Engineer: The target is a putative restriction endonuclease domain-containing protein from Sphingomonas, possibly just one domain of it: MTAAGNISQLRQTPVRFSAAEFMELTQHPPIVDWPGKIELVEGEIVRMAPANVRHWNAQRLAFLRLQSVFADLGTGWIVGQEPTVRLAPDTIREPDVAVLCNPDMAATLFDRAALFLAVEVADTSLAIDLGVKRLDYATALVAHYWVIDLNGRCIHVMSDPQSQDYMTRTIVRFGESIAVPGTDGTIVTD

The starting design is an antibody Fv: VH: EVQLVQSGAEVKKPGSSVKVSCKASGGIFRRYDISWVRQAPGQGLEWMGGIILISDVTNYAQKFQGRVTITADESTSTAYMELSSLRSEDTAVYYCARGIDYLIGFDSWGQGTLVTVSS VL: NFMLTQPHSVSESPGKTVTISCTRSSGSIGRLSVYWYQQRPGSAPTTVIYRKNERPSGVPDRFSGSIDSSSNSASLTISGLKTEDEADYYCQSVSALDSALVFGGGTKLTVL

Predicted structure:
């Protein structure tokens, strides 16, 4: 898909926003009123459809299981859902579940440096989650990235971000144990 | 070494459909992505869409959404692209291409299938 | 939504070095992988560079890829040019928004 628009006389470039401009805009109509997630991707605002029940439940379970593992590890670890995280000056993502390490809880949004594990649940979004999102998280040096692949019934487990990609990739099937990084714990997704 | 072998050339009438096959050999088929790229006479390459085989998830270029269907049959290691409502401007060579990087790019290409749409 | 702009043609003598540029109109070219494909007349494309600067097996080391973030461009460099390198060359990248794949317009390389 080329960037050319419908204006025949001039080449068009979409309006691009910084992370700071985006955060300001999301406080006002119409954006504040949009349902679902709102992300900033290379300066473009992207709206995600609301999660269906299957996605919602998988996200809920992933959160609860990770929360259970991190609950005893002290005050520096926070597990949350859909935190707003700046990955680059023009890119903000809201991972479905995140494990944050020593985040600034007074900040307007989280910084990539605090994002230890990002988890995306993929129903219809697998190509994006394993493609461009994977590269975004790796480029931001997010140490661990998981994609829960509902259709493939597996979890794509990625780590060791180098050269703008993850160098370690494994697949864990539903029903098998996944080691939780930074801990002695495991979880099972079904 | 991965090899992709496509079905033979086709001549079609406007308004009909065509289904091109792409048989893969060498390696583990489920771990591939298969994309379809076309090239009209004298023109450049144009991505139509692809499929991530481990999950049977497709992604289509907006231009072809609603006209293209990409499928695969693991038992025969064959991917398919069906393009409906053919027009004369759909005359092109259609390539399948394999990647292992979740529809980011390709490392192997089929030989191409010429589809000619004429009355 | 972006474009990849390549020169229409380049030419150079055997044994010399040529560089083919690929400029991305919006979004960072260095953030997402850039692939390069060679297509000889009447033939299917073949991949010569993947993931910015990696070569598939069988591609000579005289083919190399690079990224220049300041000009938002990728380059394919072919050193020690041979007559067999005469072909069309396409760059390709991916949309960060919808994962759609976009090709450059192609560059015809003539080896004189």
């Amino acid at each position: 898909m080329t960037a050319a628009g419908n204006i025949s006389q001039l080449r068009q470039t979409p309006v691009r926003f910084s992370a700071a401009e985006f955060m300001e805009l999301t406080q006002h109509p119409p954006i504040v009123d949009w349902p679902g997630k709102i992300e900033l991707v290379e300066g473009e605002i992207v709206r995600m459809a609301p999660a269906n029940v299957r996605h919602w439940n998988a996200q809920r379970l992933a959160f609860l299981r990770l929360q259970s593992v991190f609950a005893d590890l002290g005050t520096g670890w926070i597990v949350g859902q859909e935190p707003t995280v700046r990955l680059a000056p023009d890119t903000i993502r809201e991972p479905d579940v995140a494990v944050l390490c020593n985040p600034d809880m007074a900040a307007t949004l989280f910084d990539r440096a605090a994002l230890f594990l990002a988890v995306e649940v993929a129903d219809t979004s697998l190509a994006i989650d394993l493609g461009v999102k994977r590269l975004d998280y790796a480029t931001a040096l997010v140490a661990h990235y998981w994609v829960i692949d509902l259709n493939g019934r597996c979890i794509h487990v990625m780590s060791d971000p180098q050269s703008q990609d993850y160098m370690t990739r494994t697949i864990v099937r539903f029903g098998e144990s996944i080691a939780v990084p930074g801990t002695d714990g495991t979880i099972v997704t079904d | 070494e991965v090899q992709l072998v496509q079905s033979g050339a086709e001549v079609k009438k406007p308004g009909s459909s065509v289904k091109v096959s792409c048989k893969a050999s060498g390696g583990i088929f489920r771990r591939y992505d298969i994309s379809w790229v076309r090239q009209a006479p004298g023109q450049g390459l144009e991505w139509m869409g692809g499929i991530i085989l481990i999950s049977d998830v497709t992604n289509y270029a907006q231009k072809f959404q609603g006209r293209v269907t990409i499928t695969a049959d693991e038992s025969t290691s064959t991917a398919y692209m069906e393009l409906s409502s053919l027009r004369s401007e759909d005359t092109a060579v259609y390539y399948c291409a394999r990647g292992i990087d979740y529809l980011i790019g390709f490392d192997s290409w089929g030989q191409g299938t010429l589809v000619t749409v004429s009355s | 939504n972006f474009m990849l702009t390549q020169p229409h043609s380049v030419s150079e003598s055997p044994g010399k070095t040529v560089t083919i540029s690929c400029t991305r109109s919006s979004g960072s070219i260095g953030r997402l992988s850039v692939y390069w494909y060679q297509q000889r007349p009447g033939s299917a494309p073949t991949t010569v560079i993947y993931r910015k600067n990696e070569r598939p097996s069988g591609v000579p080391d005289r083919f190399s890829g690079s990224i220049d973030s300041s000009s938002n461009s990728a380059s394919l460099t072919i050193s020690g040019l041979k007559t067999e390198d005469e072909a069309d060359y396409y760059c390709q990248s991916v949309s960060a928004l919808d994962s759609a794949l976009v090709f450059g317009g192609g560059t015809k390389l003539t080896v004189l």

How does it sit?

Analyst: The structures and effects discussed here are a model's predictions, plausible but never measured. Numbering is sequential along each chain. Binder residues carry HC for heavy chain or LC for light chain, and all others are the target's.

Both chains meet a helical stretch, with HC Ile52 against Leu126 and Ala127, HC Tyr102 against Leu130, and LC Leu32 and LC Val94 against Val132. Polar contacts surround this patch, including salt bridges from LC Arg31 to Glu42 and Asp136.

Engineer: What happens with HC Ser55 to Asn plus HC Asp101 to Tyr?

Analyst: HC Ser55 hydrogen-bonds to Asp149. HC Asp101 forms salt bridges with Arg134 and Arg169 and a backbone hydrogen bond to Arg134, though it lies near the like-charged Asp165. The predicted effect is strongly negative, and the mutant cannot be placed reliably. Losing the charge pairing may contribute, but either change could be responsible.

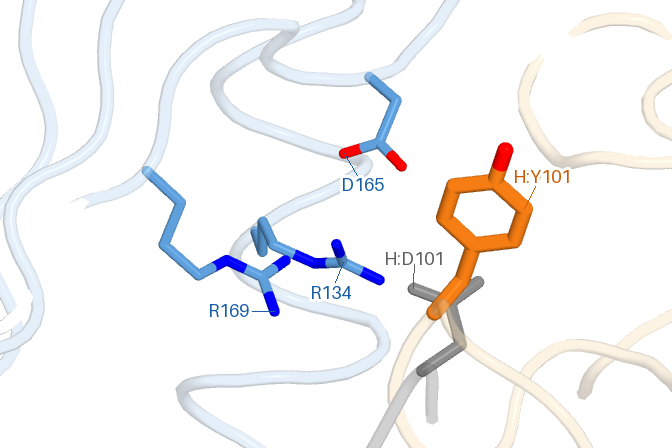
HC Asp101 to Tyr, with the old side chain gray, the new one orange, and target residues Arg134, Asp165 and Arg169 blue. Dashes in these pictures mark polar contacts in a single prediction; the description keeps to bonds found in a majority of the models.

Engineer: And HC Asn59 to Phe with LC Arg51 to Trp?

Analyst: HC Asn59 grazes Ala127, and LC Arg51 sits near another positive charge, Arg169. Against the start, the predicted effect is strongly negative. No dependable binding arrangement emerges. One or both aromatic side chains may be too bulky, though there are no contacts to confirm that.

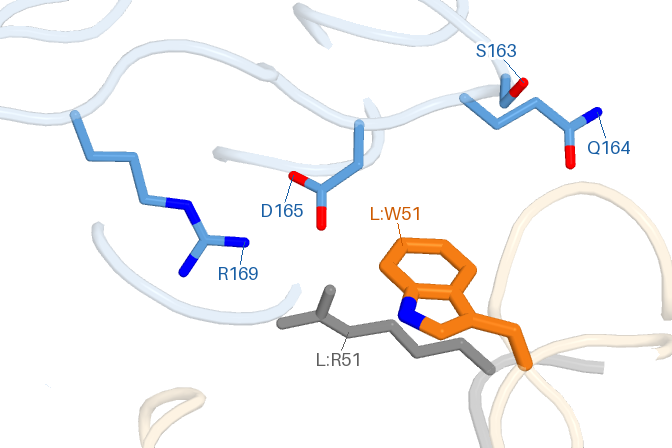
LC Arg51 to Trp, overlaid on the earlier design's pose, near target Ser163, Gln164, Asp165 and Arg169.

Engineer: What about LC Ser99 to Asn?

Analyst: The serine only brushes Ala127, Ile128 and Val132. The predicted effect is positive, making this mutant the running best. The asparagine rests against Val132 and hydrogen-bonds to its backbone, so the longer polar side chain probably helps by reaching the helix. Elsewhere, HC Ile104 gains contact with Leu135, while HC Asp101 loses its salt bridge to Arg134.

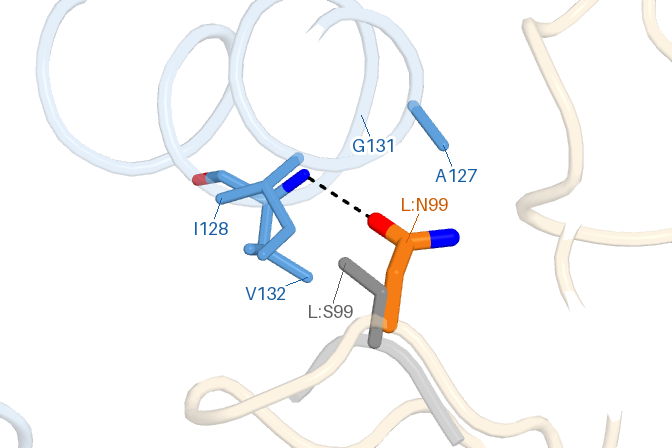
LC Ser99 to Asn beside target Ala127, Ile128, Gly131 and Val132.

Engineer: How does LC Ser33 to Tyr compare with that?

Analyst: This serine hardly reaches Leu135. The change has a positive predicted effect and is carried forward. Tyrosine lies against Leu135, Gln164 and Asp165 and hydrogen-bonds to Asp165. Its ring likely fills spare room, while its hydroxyl suits the polar rim. HC Ser55 and HC Val57 also meet Asn151, and the Arg134 salt bridge returns, although HC Ile104 leaves Leu135.

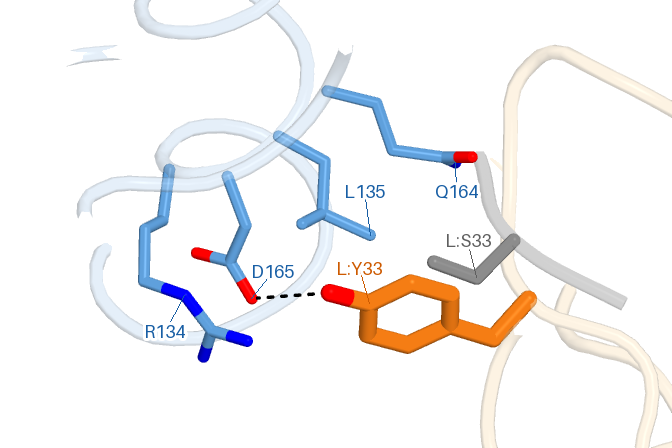
LC Ser33 to Tyr among target Arg134, Leu135, Gln164 and Asp165.

Engineer: What comes of LC Leu97 to Ile with LC Asp98 to Gly?

Analyst: LC Leu97 contacts Val41 and Glu44, and LC Asp98 skims Ile128. Together their replacements give a positive predicted effect, and both join the running best. The isoleucine shifts to Val46, and the glycine lightly touches Ile128 and Val132. HC Leu103 gains Ala127, while some contacts go, including the hydrogen bond from LC Ser26 to Arg16. The loop may settle more comfortably, but neither change can be credited alone.

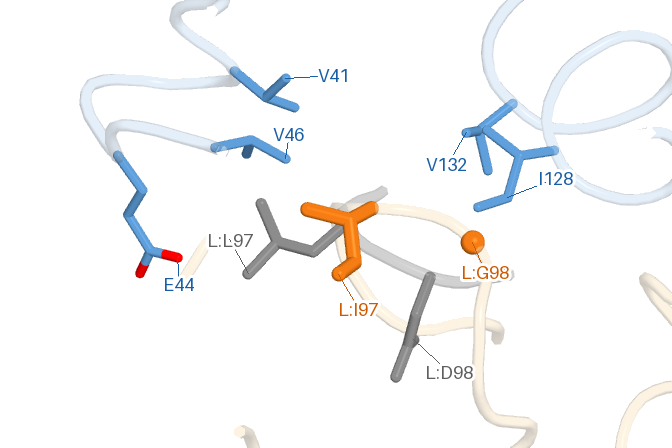
LC Leu97 to Ile and LC Asp98 to Gly, with target Val41, Glu44, Val46, Ile128 and Val132.

Engineer: And LC Val94 to Trp?

Analyst: The valine sits against Val132. Here the predicted effect is strongly negative, leaving no trustworthy placement. Tryptophan is probably too large for the space beside the helix.

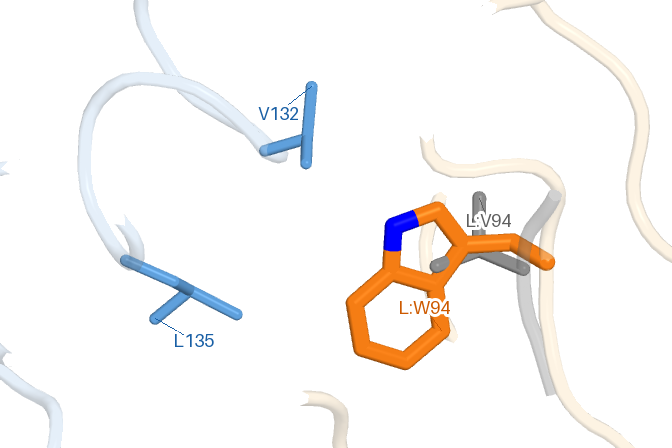
LC Val94 to Trp next to target Val132 and Leu135.

Engineer: What does HC Ile54 to Arg do?

Analyst: The isoleucine leans on Ile171. The predicted effect is roughly neutral, so the running best stands. Arginine keeps that contact, perhaps through the hydrocarbon part of its side chain, but forms no salt bridge.

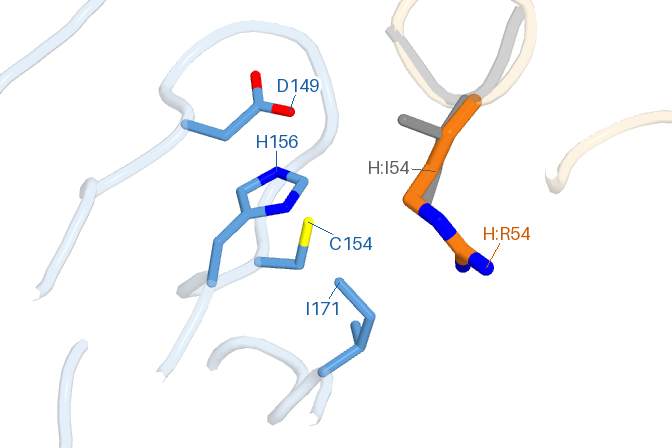
HC Ile54 to Arg near target Asp149, Cys154, His156 and Ile171.

Engineer: How about LC Tyr33 to Gly?

Analyst: In the running best, the tyrosine contacts Leu135 and Gln164 and hydrogen-bonds to Asp165. Removing it has a negative predicted effect. Glycine makes no lasting contact, and LC Gly30 and LC Arg31 lose their backbone hydrogen bonds to Gln164. A new salt bridge from LC Arg51 to Asp165 apparently cannot compensate. With serine also faring worse than tyrosine, the ring seems to anchor this loop.

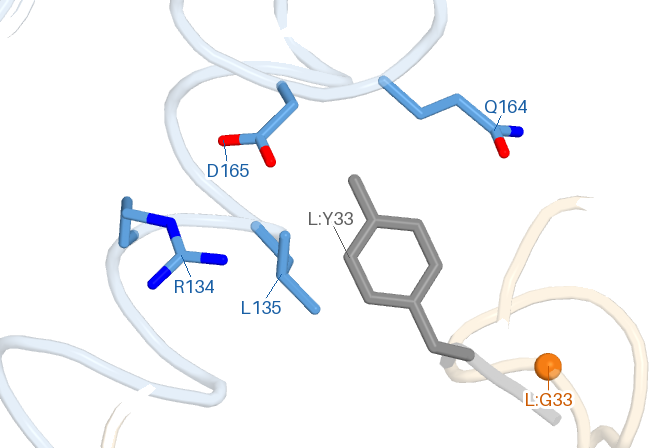
LC Tyr33 to Gly with target Arg134, Leu135, Gln164 and Asp165.

Engineer: And LC Gly98 to Met?

Analyst: The glycine just reaches Ile128 and Val132. This mutant's predicted effect is negative. Methionine finds no stable partner, LC Ile97 picks up Val41 and Glu44, and HC Leu103 loses Ala127. That resembles the arrangement with aspartate here, suggesting that glycine permits a loop shape that larger residues discourage.

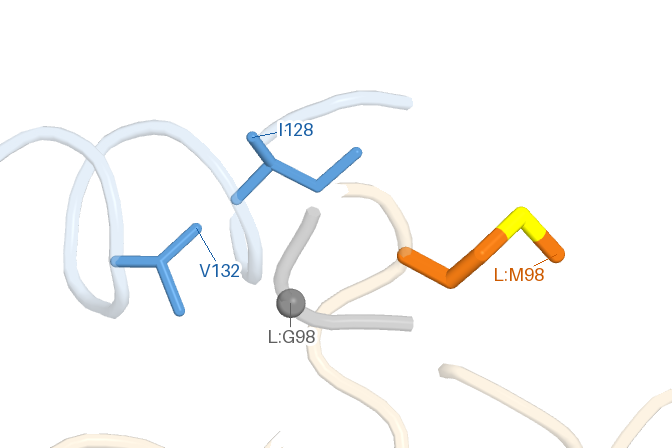
LC Gly98 to Met beside target Ile128 and Val132.

Engineer: What about LC Arg31 to Phe with LC Leu32 to Ile?

Analyst: LC Arg31 rests on Glu42, pairs with the charges of Glu42 and Asp136, and makes a backbone hydrogen bond to Gln164, though the positive Arg93 is close. LC Leu32 contacts Val132. The predicted effect is large and negative. Phenylalanine keeps the Glu42 packing and the backbone bond but cannot form salt bridges, and isoleucine only grazes Val132 and Gln164. Both losses plausibly matter.

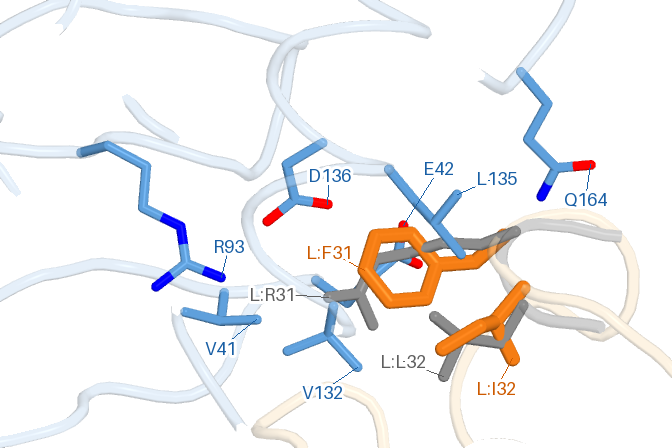
LC Arg31 to Phe and LC Leu32 to Ile, with target residues including Glu42, Val132, Asp136 and Gln164.

Engineer: How does LC Ser28 to Lys fare?

Analyst: The serine makes a backbone hydrogen bond to Glu42. The predicted effect is about neutral, and the change is not kept. Lysine preserves the bond, presumably because it does not depend on the side chain.

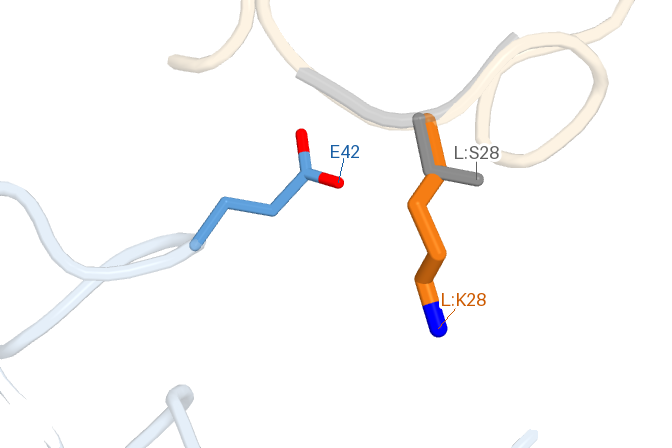
LC Ser28 to Lys near target Glu42.

Engineer: And LC Arg31 to Phe paired with LC Lys52 to Arg?

Analyst: LC Arg31 has its salt bridges to Glu42 and Asp136, and LC Lys52 hydrogen-bonds to Gln164. For this pair the predicted effect is negative. Phenylalanine touches Glu42 and Thr139. LC Arg52 keeps the hydrogen bond and presses against Gln164, while LC Tyr33 loses its packing there. The missing salt bridges are a likely cause in both phenylalanine mutants, though neither isolates that change.

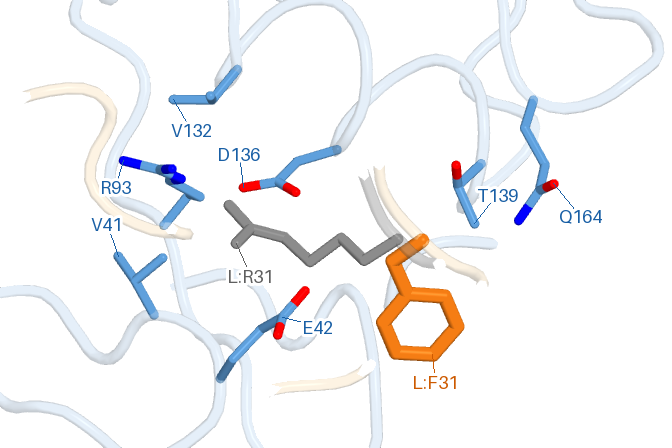
LC Arg31 to Phe amid target residues including Glu42, Arg93, Asp136 and Thr139.

Engineer: What follows from HC Leu53 to Pro with LC Lys52 to Asp?

Analyst: HC Leu53 has no consistent target contact, while LC Lys52 bonds to Gln164. A negative effect is predicted. Proline makes no steady contact either, and aspartate scarcely reaches Gln164, which also loses its bond to LC Gly30. The shorter side chain may be to blame, but proline could also distort its own loop, where HC Ile54 and HC Val57 lose contacts.

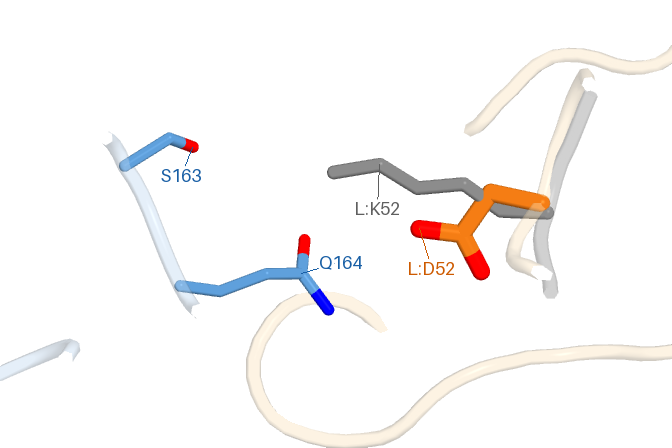
LC Lys52 to Asp beside target Ser163 and Gln164.

Engineer: What about LC Val94 to Ile?

Analyst: The valine contacts Val132. The predicted effect is essentially neutral, so valine stays. Isoleucine makes the same contact, suggesting room for an extra carbon, though not for tryptophan's rings.

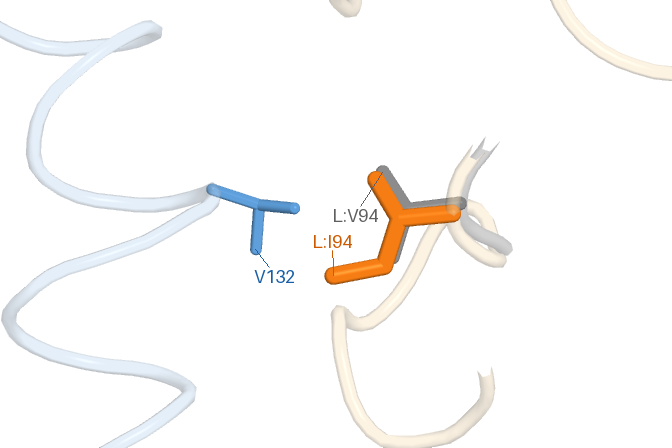
LC Val94 to Ile next to target Val132.

Engineer: And HC Ser55 to Gly?

Analyst: The serine hydrogen-bonds to Asp149 and lies against Asn151. The predicted effect comes out negative. Glycine makes only glancing contact with Leu126, Asp149, Asn151 and Gly152, and HC Val57 loses Asn151. The hydroxyl probably helps hold this loop against the target.

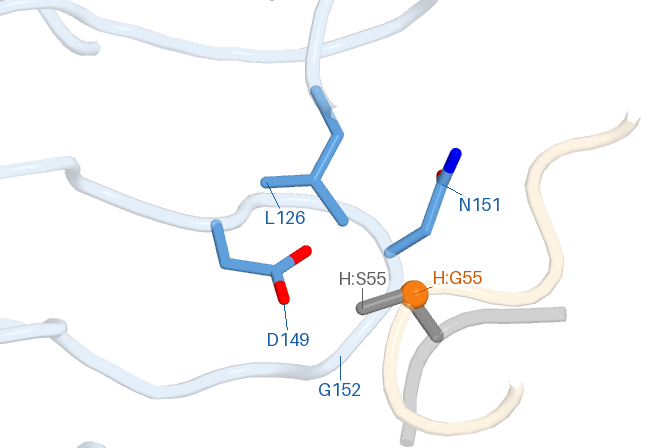
HC Ser55 to Gly among target Leu126, Asp149, Asn151 and Gly152.

Engineer: Which design ranks highest overall?

Analyst: The one combining LC Ser33 to Tyr, LC Leu97 to Ile, LC Asp98 to Gly and LC Ser99 to Asn. Relative to the start, the predicted effect is strongly positive, and the interface is modelled with confidence. Its sequence is: VH: EVQLVQSGAEVKKPGSSVKVSCKASGGIFRRYDISWVRQAPGQGLEWMGGIILISDVTNYAQKFQGRVTITADESTSTAYMELSSLRSEDTAVYYCARGIDYLIGFDSWGQGTLVTVSS VL: NFMLTQPHSVSESPGKTVTISCTRSSGSIGRLYVYWYQQRPGSAPTTVIYRKNERPSGVPDRFSGSIDSSSNSASLTISGLKTEDEADYYCQSVSAIGNALVFGGGTKLTVL

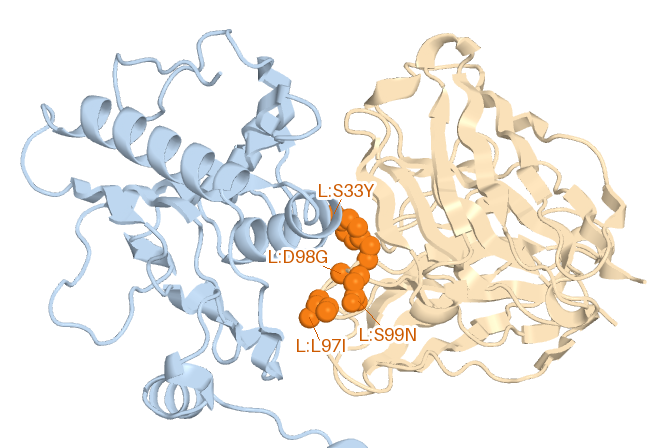
The whole final complex, with the target pale blue, the binder pale orange, and side chains that differ from the start as orange spheres.

Engineer: So what does this target want from a binder?

Analyst: The predictions favor hydrophobic cover from Leu126 to Leu135, supplied by residues such as HC Ile52, HC Tyr102, HC Ile104 and LC Leu32, with a compact valine or isoleucine at LC 94. They favor side chains that both pack and hydrogen-bond: tyrosine at LC 33 for Leu135 and Asp165, asparagine at LC 99 for Val132, and serine at HC 55 for Asp149 and Asn151. Isoleucine at LC 97 does well alongside glycine at LC 98.

On the weaker evidence of paired changes, they favor keeping LC Arg31 by the acidic Glu42 and Asp136, HC Asp101 by Arg134, and a long hydrogen-bond donor at LC 52 for Gln164. They disfavor tryptophan at LC 94, methionine at LC 98, glycine at LC 33 or HC 55, and the aromatic pair at HC 59 and LC 51. Added positive charge at HC 54 or LC 28 is tolerated but brings no predicted gain.